Client: The target is the UPF0301 protein CMQ55_02735 from a Gammaproteobacteria bacterium: MKSFKNKFLYFIEKVPGDFFSNTLIYLCEHDGNGAFGFIVNQPTDFTVSKFLSSIGSKSNNHITSFERLMRGGPVDLDKVFMLHNDRSISNANTSPLTDRLFLTSAPDVINSVNTNAGPNKFKLFLGYCGWSANQLESEIKNNSWHVIDANTDLIFDEPPHNLISAVSEDLGYDLSNISGESKKVH

The starting nanobody is: QVQLVESGGGSVQAGGSLRLSCAASGNTSSVKLYGWFRQGPGKEREGVASITTAYSITYYTDSVKGRFTISQDNAKNTIYLQMNSLKPEDTAMYFCAGRSSKKSSSNWQKLFDYWGRGTQVTVSS

Predicted complex (target, then binder):
Amino acid sequence: MKSFKNKFLYFIEKVPGDFFSNTLIYLCEHDGNGAFGFIVNQPTDFTVSKFLSSIGSKSNNHITSFERLMRGGPVDLDKVFMLHNDRSISNANTSPLTDRLFLTSAPDVINSVNTNAGPNKFKLFLGYCGWSANQLESEIKNNSWHVIDANTDLIFDEPPHNLISAVSEDLGYDLSNISGESKKVH
Amino acid sequence: QVQLVESGGGSVQAGGSLRLSCAASGNTSSVKLYGWFRQGPGKEREGVASITTAYSITYYTDSVKGRFTISQDNAKNTIYLQMNSLKPEDTAMYFCAGRSSKKSSSNWQKLFDYWGRGTQVTVSS
Repeated sequence: MKSFKNKFLYFIEKVPGDFFSNTLIYLCEHDGNGAFGFIVNQPTDFTVSKFLSSIGSKSNNHITSFERLMRGGPVDLDKVFMLHNDRSISNANTSPLTDRLFLTSAPDVINSVNTNAGPNKFKLFLGYCGWSANQLESEIKNNSWHVIDANTDLIFDEPPHNLISAVSEDLGYDLSNISGESKKVH
Repeated sequence: QVQLVESGGGSVQAGGSLRLSCAASGNTSSVKLYGWFRQGPGKEREGVASITTAYSITYYTDSVKGRFTISQDNAKNTIYLQMNSLKPEDTAMYFCAGRSSKKSSSNWQKLFDYWGRGTQVTVSS
């Protein structure tokens, strides 16, 4: 089975009001049991500092007042996850995704972004995208997603609204030119 | 399981307002996301707005931003859609939908496990 782990998924179909319209997903895991990833370009209306205040934490880190909590996907919408660049965060709830990208789900570690000692590059996600066994493969076969080699630095380095454009520059073609109606045009 | 019953639909002049309600019953503690969808004459069903049950984080489709407000009252197990500055293109059957966080992801319409039967909104010019 071909794995798309550590790729971007770009939603090809452009259906008004579709949850995945204009989305770019970073795929954290893909194997015979399914797939798991985050929408990386869809901020919510909450700043990270406002979110942390809502759970009883107080921010001493200025960046949390500018960073937005991201809409990560439709699964487990009561849980928050962190993508970050800090290899020194190595507790049991941190999974290395690449040599420079880490996934942490522990609440105490997520709260470390309240301090200047936390990761200097991070994104917080509410919920995630999940696929059952064979589900993602079927959706790709049916032309729902365009698979792209991920430049994961862009997840942190580009504003969410510019991320699709930045990925398009890396590719050398415009992703918006492959979106719209399904490729099936009789 | 979860049952959803919409109310508050009706006819209104352009520029007017309506408030839709969705009463949820059954195993409502399992619902992590509520949404409003609509289907106009001869059109595909489209998402309008959604709200997470945790933290009340909202999403709106672009055509309704600034005009519609989704909210929830957890004590009454009721989800609301306040629709202001209504336009004739808002004419549709409006559906309440709910999603359990334990279901696998799929495309956007298949993300929701529970659906109401809908309430009609008609906006005349």

How does it sit on the target?

Consultant: Every structure and outcome here is a computer prediction, not a measurement. Numbering runs sequentially along each chain, without an antibody scheme.

In the binder's CDR2, Tyr55 lies against target Phe51, Ile55 and Leu126, Ile57 against target Thr44, Phe46 and Leu126, and Tyr59 against target Arg71. Binder Leu33 and Thr52 meet target Leu77, while target Asp78 touches binder Ala54 and forms a salt bridge with binder Lys32. In CDR3, Arg99 hydrogen-bonds to the backbone of target Pro74, and Trp108 and Leu111 together cover target Asp18, Phe19 and Pro74.

Client: How should a variant with Thr52 to Phe and Ile57 to Met rank against the start?

Consultant: Far below it in predicted binding. The original residues rest on target Leu77 and the patch around Phe46, but the variant cannot be placed reliably. Crowding by the larger ring is plausible, though either mutation could be responsible. The start remains the incumbent, the design on which variants are built.

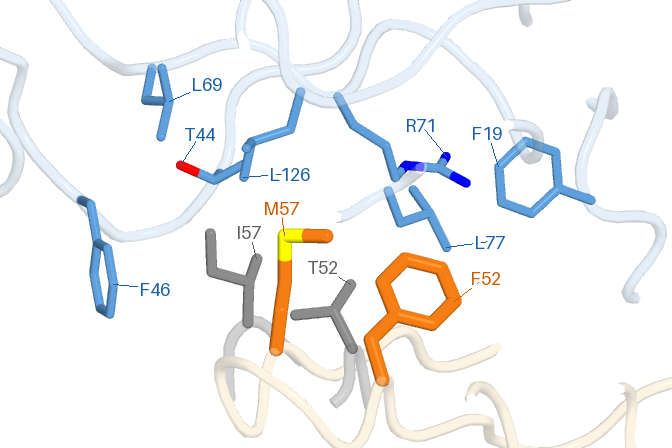
Thr52 to Phe and Ile57 to Met near target Phe46, Leu77 and Leu126, with old side chains gray, new ones orange and target residues blue. Dashes in these pictures mark polar contacts in a single prediction; some don't hold up in repeat predictions, and the text doesn't count them.

Client: What affinity change is expected from Leu33 to Ile with Ile57 to Asp?

Consultant: A large predicted decrease. Both original side chains make nonpolar contacts, and no dependable pose emerges without them. Burying a carboxylate beside target Phe46 and Leu126 seems costlier than reshaping the contact with Leu77, but the mutations are not separated.

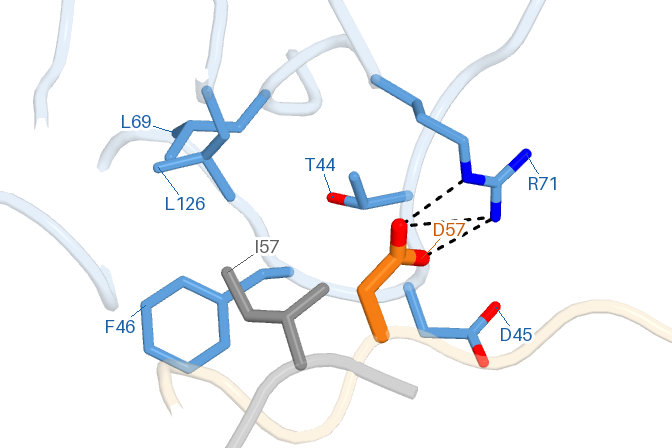
Ile57 to Asp near target Thr44, Asp45, Phe46 and Leu126.

Client: Would you expect Ile57 to Arg alone to help the binder engage?

Consultant: No, it should hinder engagement severely. Isoleucine's packing gives way to an uncertain placement of the binder. Since this mutation stands alone, I infer that the patch around target Phe46 and Leu126 suits a compact hydrophobic side chain over a long, charged one.

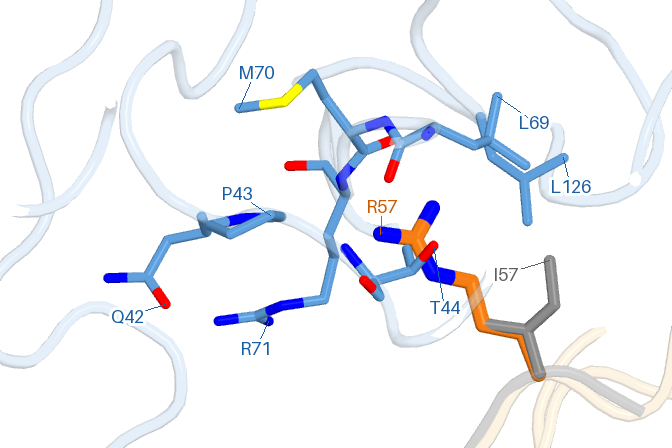
Ile57 to Arg, laid onto the incumbent's pose, near target Thr44, Leu69, Arg71 and Leu126.

Client: Does Ser105 to Tyr with Ser106 to Tyr cost us anything?

Consultant: No, predicted binding holds, though the incumbent stays. Both serines only graze the target. Tyr105 merely brushes target Phe20, while Tyr106 settles against target Phe11, Phe20, Glu139 and Ser144. The added contact brings no evident net benefit.

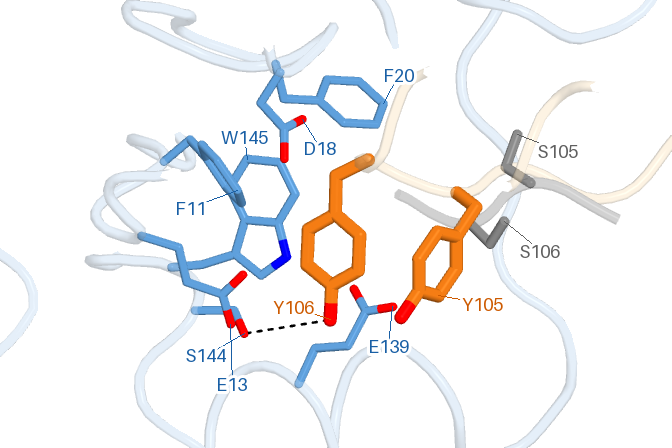
Ser105 to Tyr and Ser106 to Tyr near target Phe11, Phe20 and Glu139, with the old binder laid onto the new pose.

Client: I'm curious whether Thr52 to Tyr with Ser104 to Thr holds the target more firmly.

Consultant: No, far less firmly in the prediction. Thr52 sits against target Leu77 and Ser104 skims target Gly130, Ser132 and Gln135, but the variant has no trustworthy pose to compare. Another aromatic at binder position 52 suggests limited room there, without proving it.

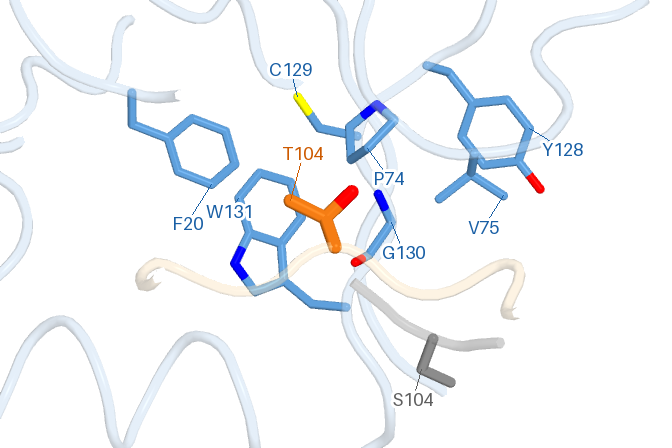
Ser104 to Thr, laid onto the incumbent's pose, near target Phe20, Pro74 and Gly130.

Client: Where does Ser105 to Asn rank against the incumbent?

Consultant: Level in predicted binding, so it is not kept. Serine lightly touches target Pro74, Gly130 and Gln135, and asparagine is similarly loose beside Phe20, Gln135 and Glu139. Binder Tyr55 gains a hydrogen bond to the backbone of target Asp78, to no apparent advantage.

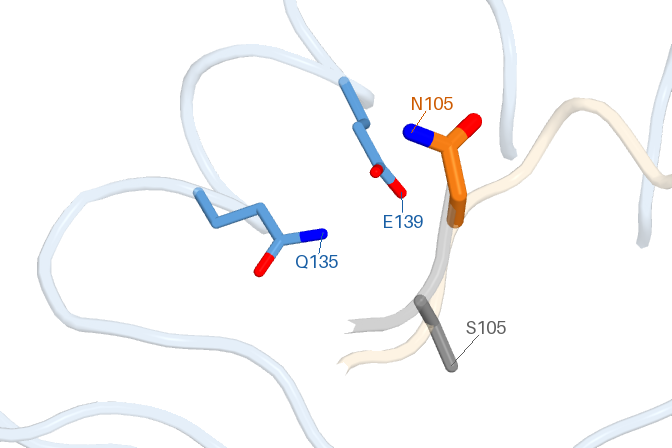
Ser105 to Asn near target Gln135 and Glu139, with the old binder laid onto the new pose.

Client: What is the expected affinity change for Ser106 to Arg with Leu111 to Thr?

Consultant: A predicted decrease. Unlike serine, Arg106 lies against target Phe11, forms a salt bridge with Glu13 and hydrogen-bonds to Ser144. However, Thr111 gives up leucine's hold on target Phe19 and Pro74, and binder Trp108 stops packing against target Asp18. The lost packing probably outweighs the polar gains.

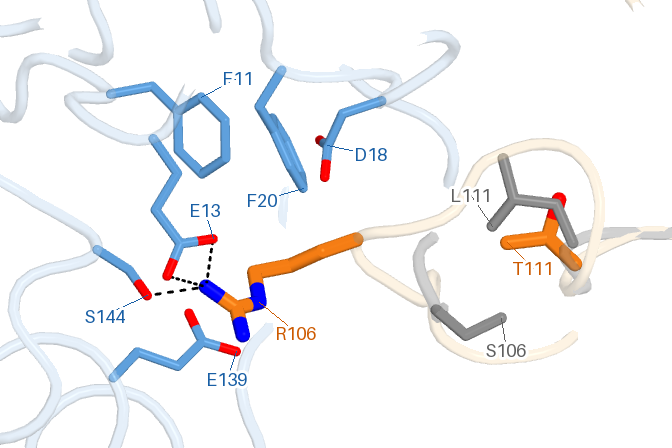
Ser106 to Arg and Leu111 to Thr with target Phe11, Glu13 and Ser144, the old binder laid onto the new pose.

Client: Would Tyr55 to Lys help engagement?

Consultant: No, it is expected to hinder it greatly. The tyrosine ring covers target Phe51, Ile55 and Leu126, and with lysine no convincing pose is found. A flexible, charged side chain is presumably a poor cover for that hydrophobic surface.

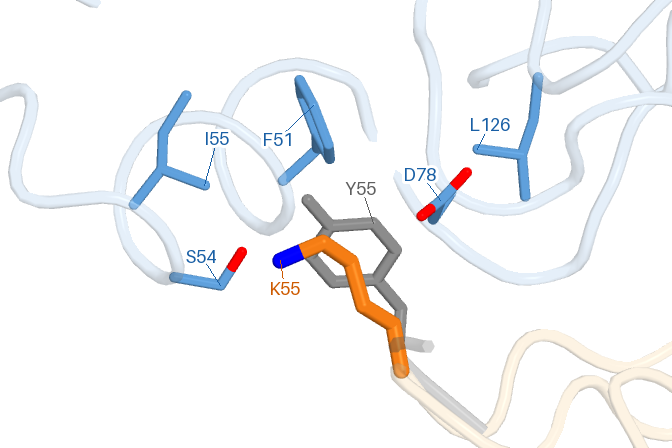
Tyr55 to Lys near target Phe51, Ile55, Asp78 and Leu126.

Client: Do we lose any binding with Lys32 to Gln and Ser104 to Thr?

Consultant: No, predicted binding improves, and this variant becomes the incumbent. Gln32 trades the salt bridge with target Asp78 for a hydrogen bond, rests against Asp76, and bonds to the backbone of Asp76 and Leu77.

Where serine hardly reached, Thr104 nestles among target Phe20, Pro74, Cys129, Gly130 and Trp131. It hydrogen-bonds to target Gly130, including backbone to backbone, and through its own backbone to Gln135. Its extra methyl may fill a hollow while the hydroxyl stays available, but neither mutation can take sole credit. The result also points to Tyr52 as the likelier problem in the earlier pairing.

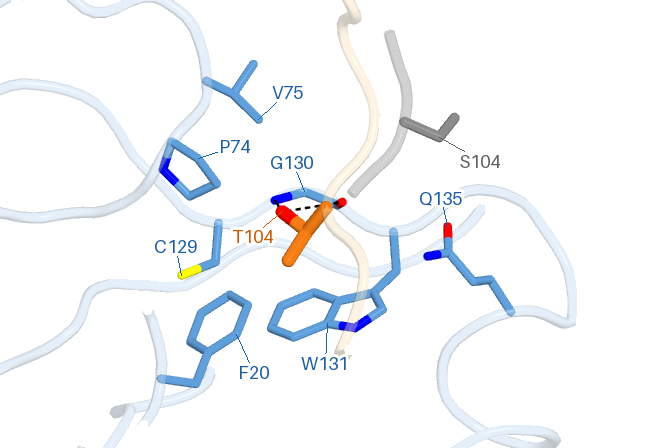
Ser104 to Thr near target Phe20, Pro74, Gly130 and Trp131, with the old binder laid onto the new pose.

Client: Does Thr52 to Leu leave the target bound more firmly than this incumbent does?

Consultant: No, it is predicted to bind far less firmly. Threonine fits against target Leu77, whereas leucine leaves the pose unresolved. Hydrophobic character should suit that neighbor, so I suspect size or shape.

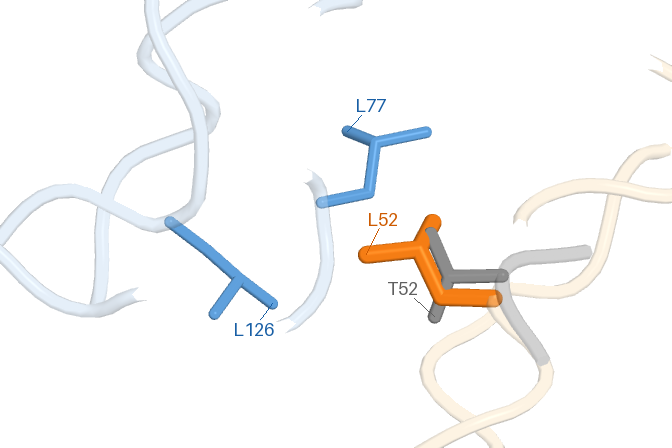
Thr52 to Leu near target Leu77 and Leu126.

Client: How should Tyr59 to His be ranked?

Consultant: Level with the incumbent in modelled binding, so tyrosine stays. Either ring lies against target Arg71, suggesting that a flat side chain suffices and the tyrosine hydroxyl adds little.

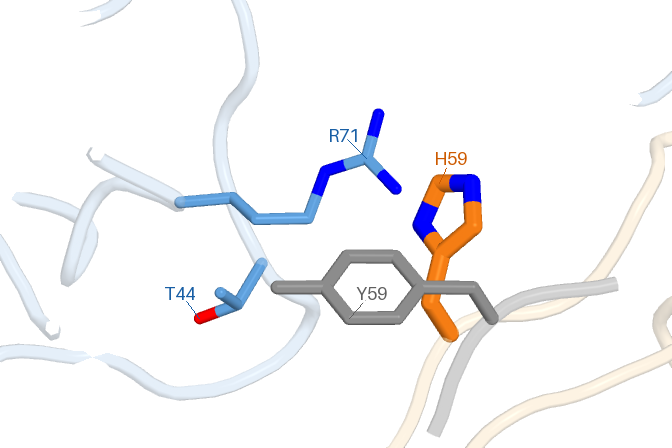
Tyr59 to His near target Thr44 and Arg71.

Client: What should Thr52 to Arg with Ser106 to Pro do to affinity?

Consultant: A large decrease is predicted. In the incumbent, Thr52 meets target Leu77, and Ser106 now hydrogen-bonds to target Ser144 and touches Trp145. The variant's contacts are too uncertain to read. Arginine fits the pattern of oversized residues at position 52, although proline could also distort CDR3.

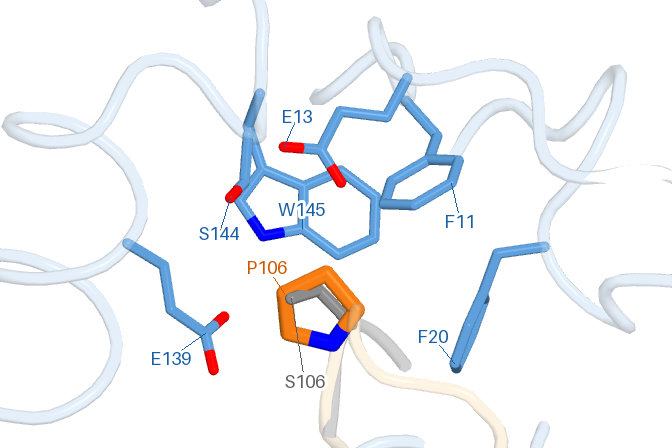
Ser106 to Pro near target Glu139, Ser144 and Trp145.

Client: Would you expect Thr52 to Val to help?

Consultant: No, predicted engagement seems unaffected, and threonine stays. Valine keeps the contact with target Leu77 and reaches target Leu126, which binder Ile57 relinquishes. Valine and threonine share a small, beta-branched shape, so that shape appears more important here than the hydroxyl.

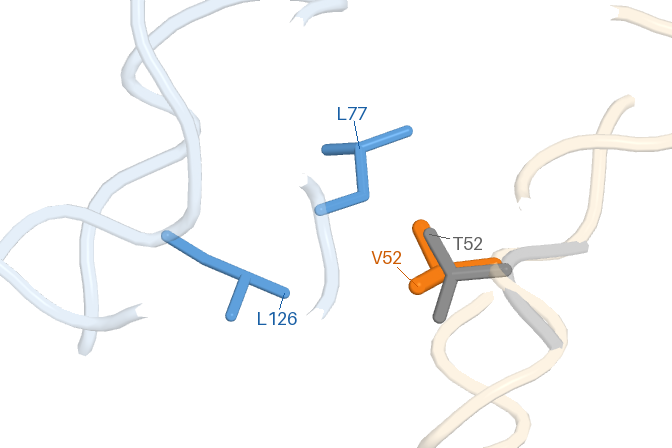
Thr52 to Val near target Leu77 and Leu126.

Client: Is there a cost to Thr58 to Val with Ser105 to Val?

Consultant: None; computed binding holds, and neither is carried forward. Position 58 loses a faint contact with target Asp45, while Val105, like serine, only skirts target Phe20, Gln135 and Glu139. Binder Ser106 loses its hydrogen bond to target Ser144 without an evident penalty. Both mutated positions look peripheral.

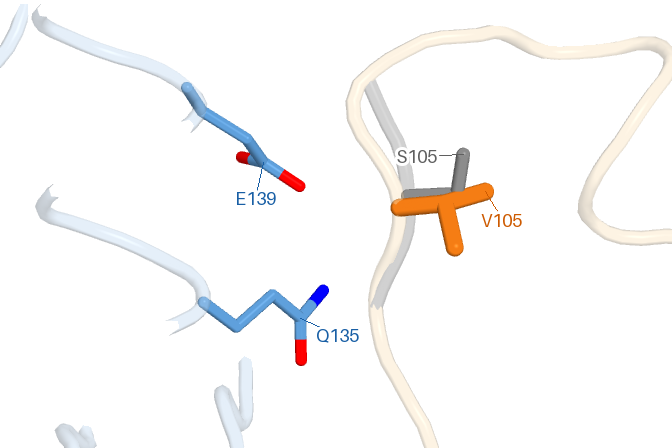
Ser105 to Val near target Gln135 and Glu139.

Client: I wonder whether Lys103 to Gln with Trp108 to Ile gives a firmer hold.

Consultant: Yes, a firmer one is predicted, and both join the incumbent. Lys103 makes only glancing contacts, whereas Gln103 rests against target Ser132 and hydrogen-bonds to it. Ile108 keeps the packing against target Asp18, but sheds tryptophan's hydrogen bonds to Gly17 and Asp18 and its packing on Gly17 and Phe19. The new bond may drive the gain, or the smaller residue may sit more easily; the pairing leaves that open.

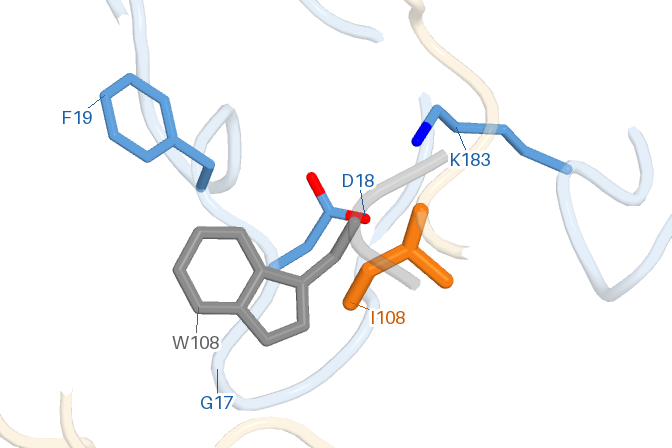
Trp108 to Ile near target Gly17, Asp18 and Phe19.

Client: How should Tyr34 to Phe rank against that incumbent?

Consultant: Above it in predicted binding, so it is kept. Neither ring at this CDR1 position makes lasting contact with the target, so contacts do not explain the gain. Removing the hydroxyl might alter packing within the nanobody, but that is conjecture.

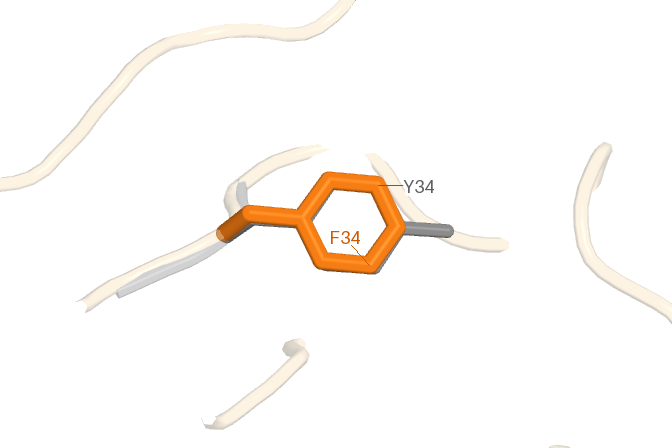
Tyr34 to Phe, with no target residue near enough to be drawn.

Client: Which design is best overall?

Consultant: The one carrying Lys32 to Gln, Tyr34 to Phe, Lys103 to Gln, Ser104 to Thr and Trp108 to Ile. Its predicted binding is far better than the start's, and its interface is modelled with confidence.

Its sequence is: QVQLVESGGGSVQAGGSLRLSCAASGNTSSVQLFGWFRQGPGKEREGVASITTAYSITYYTDSVKGRFTISQDNAKNTIYLQMNSLKPEDTAMYFCAGRSSKQTSSNIQKLFDYWGRGTQVTVSS

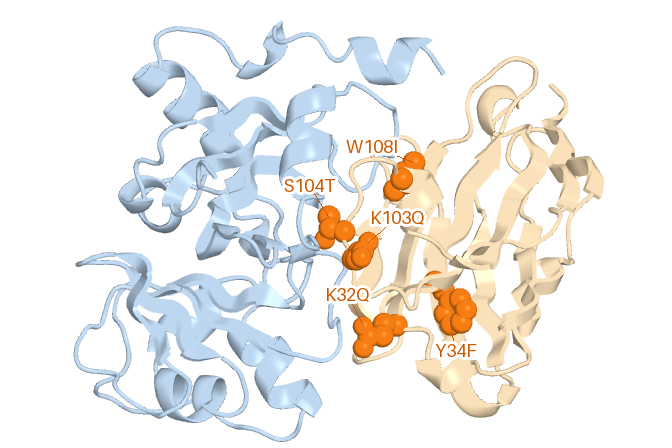
The whole final complex, with the target pale blue, the binder pale orange and side chains that differ from the start as orange spheres.

Client: What does this target want from a binder?

Consultant: The predictions favor a hydrophobic CDR2 anchor, with aromatic Tyr55 on target Phe51, Ile55 and Leu126, and aliphatic Ile57 by target Phe46 and Leu69. Beside target Leu77, they favor a small, beta-branched residue at binder position 52, either threonine or valine. Leu111 looks worth retaining over target Phe19 and Pro74.

Around those contacts, they favor neutral hydrogen-bonding residues: Gln32 along the target's Asp76 to Asp78 loop, together with Thr104 against its Gly130 strand, and Gln103 at target Ser132, together with Ile108 by target Asp18 and Phe19. Those gains are supported as pairs, while binder Phe34 is favored on its own. Binder positions 58, 59 and 105 tolerate the mutations tried, and extra contacts at 106 show no net reward.

The predictions argue against charge at binder positions 55 and 57, against larger side chains at 52, and probably against giving up the packing at 111 for polar contacts elsewhere.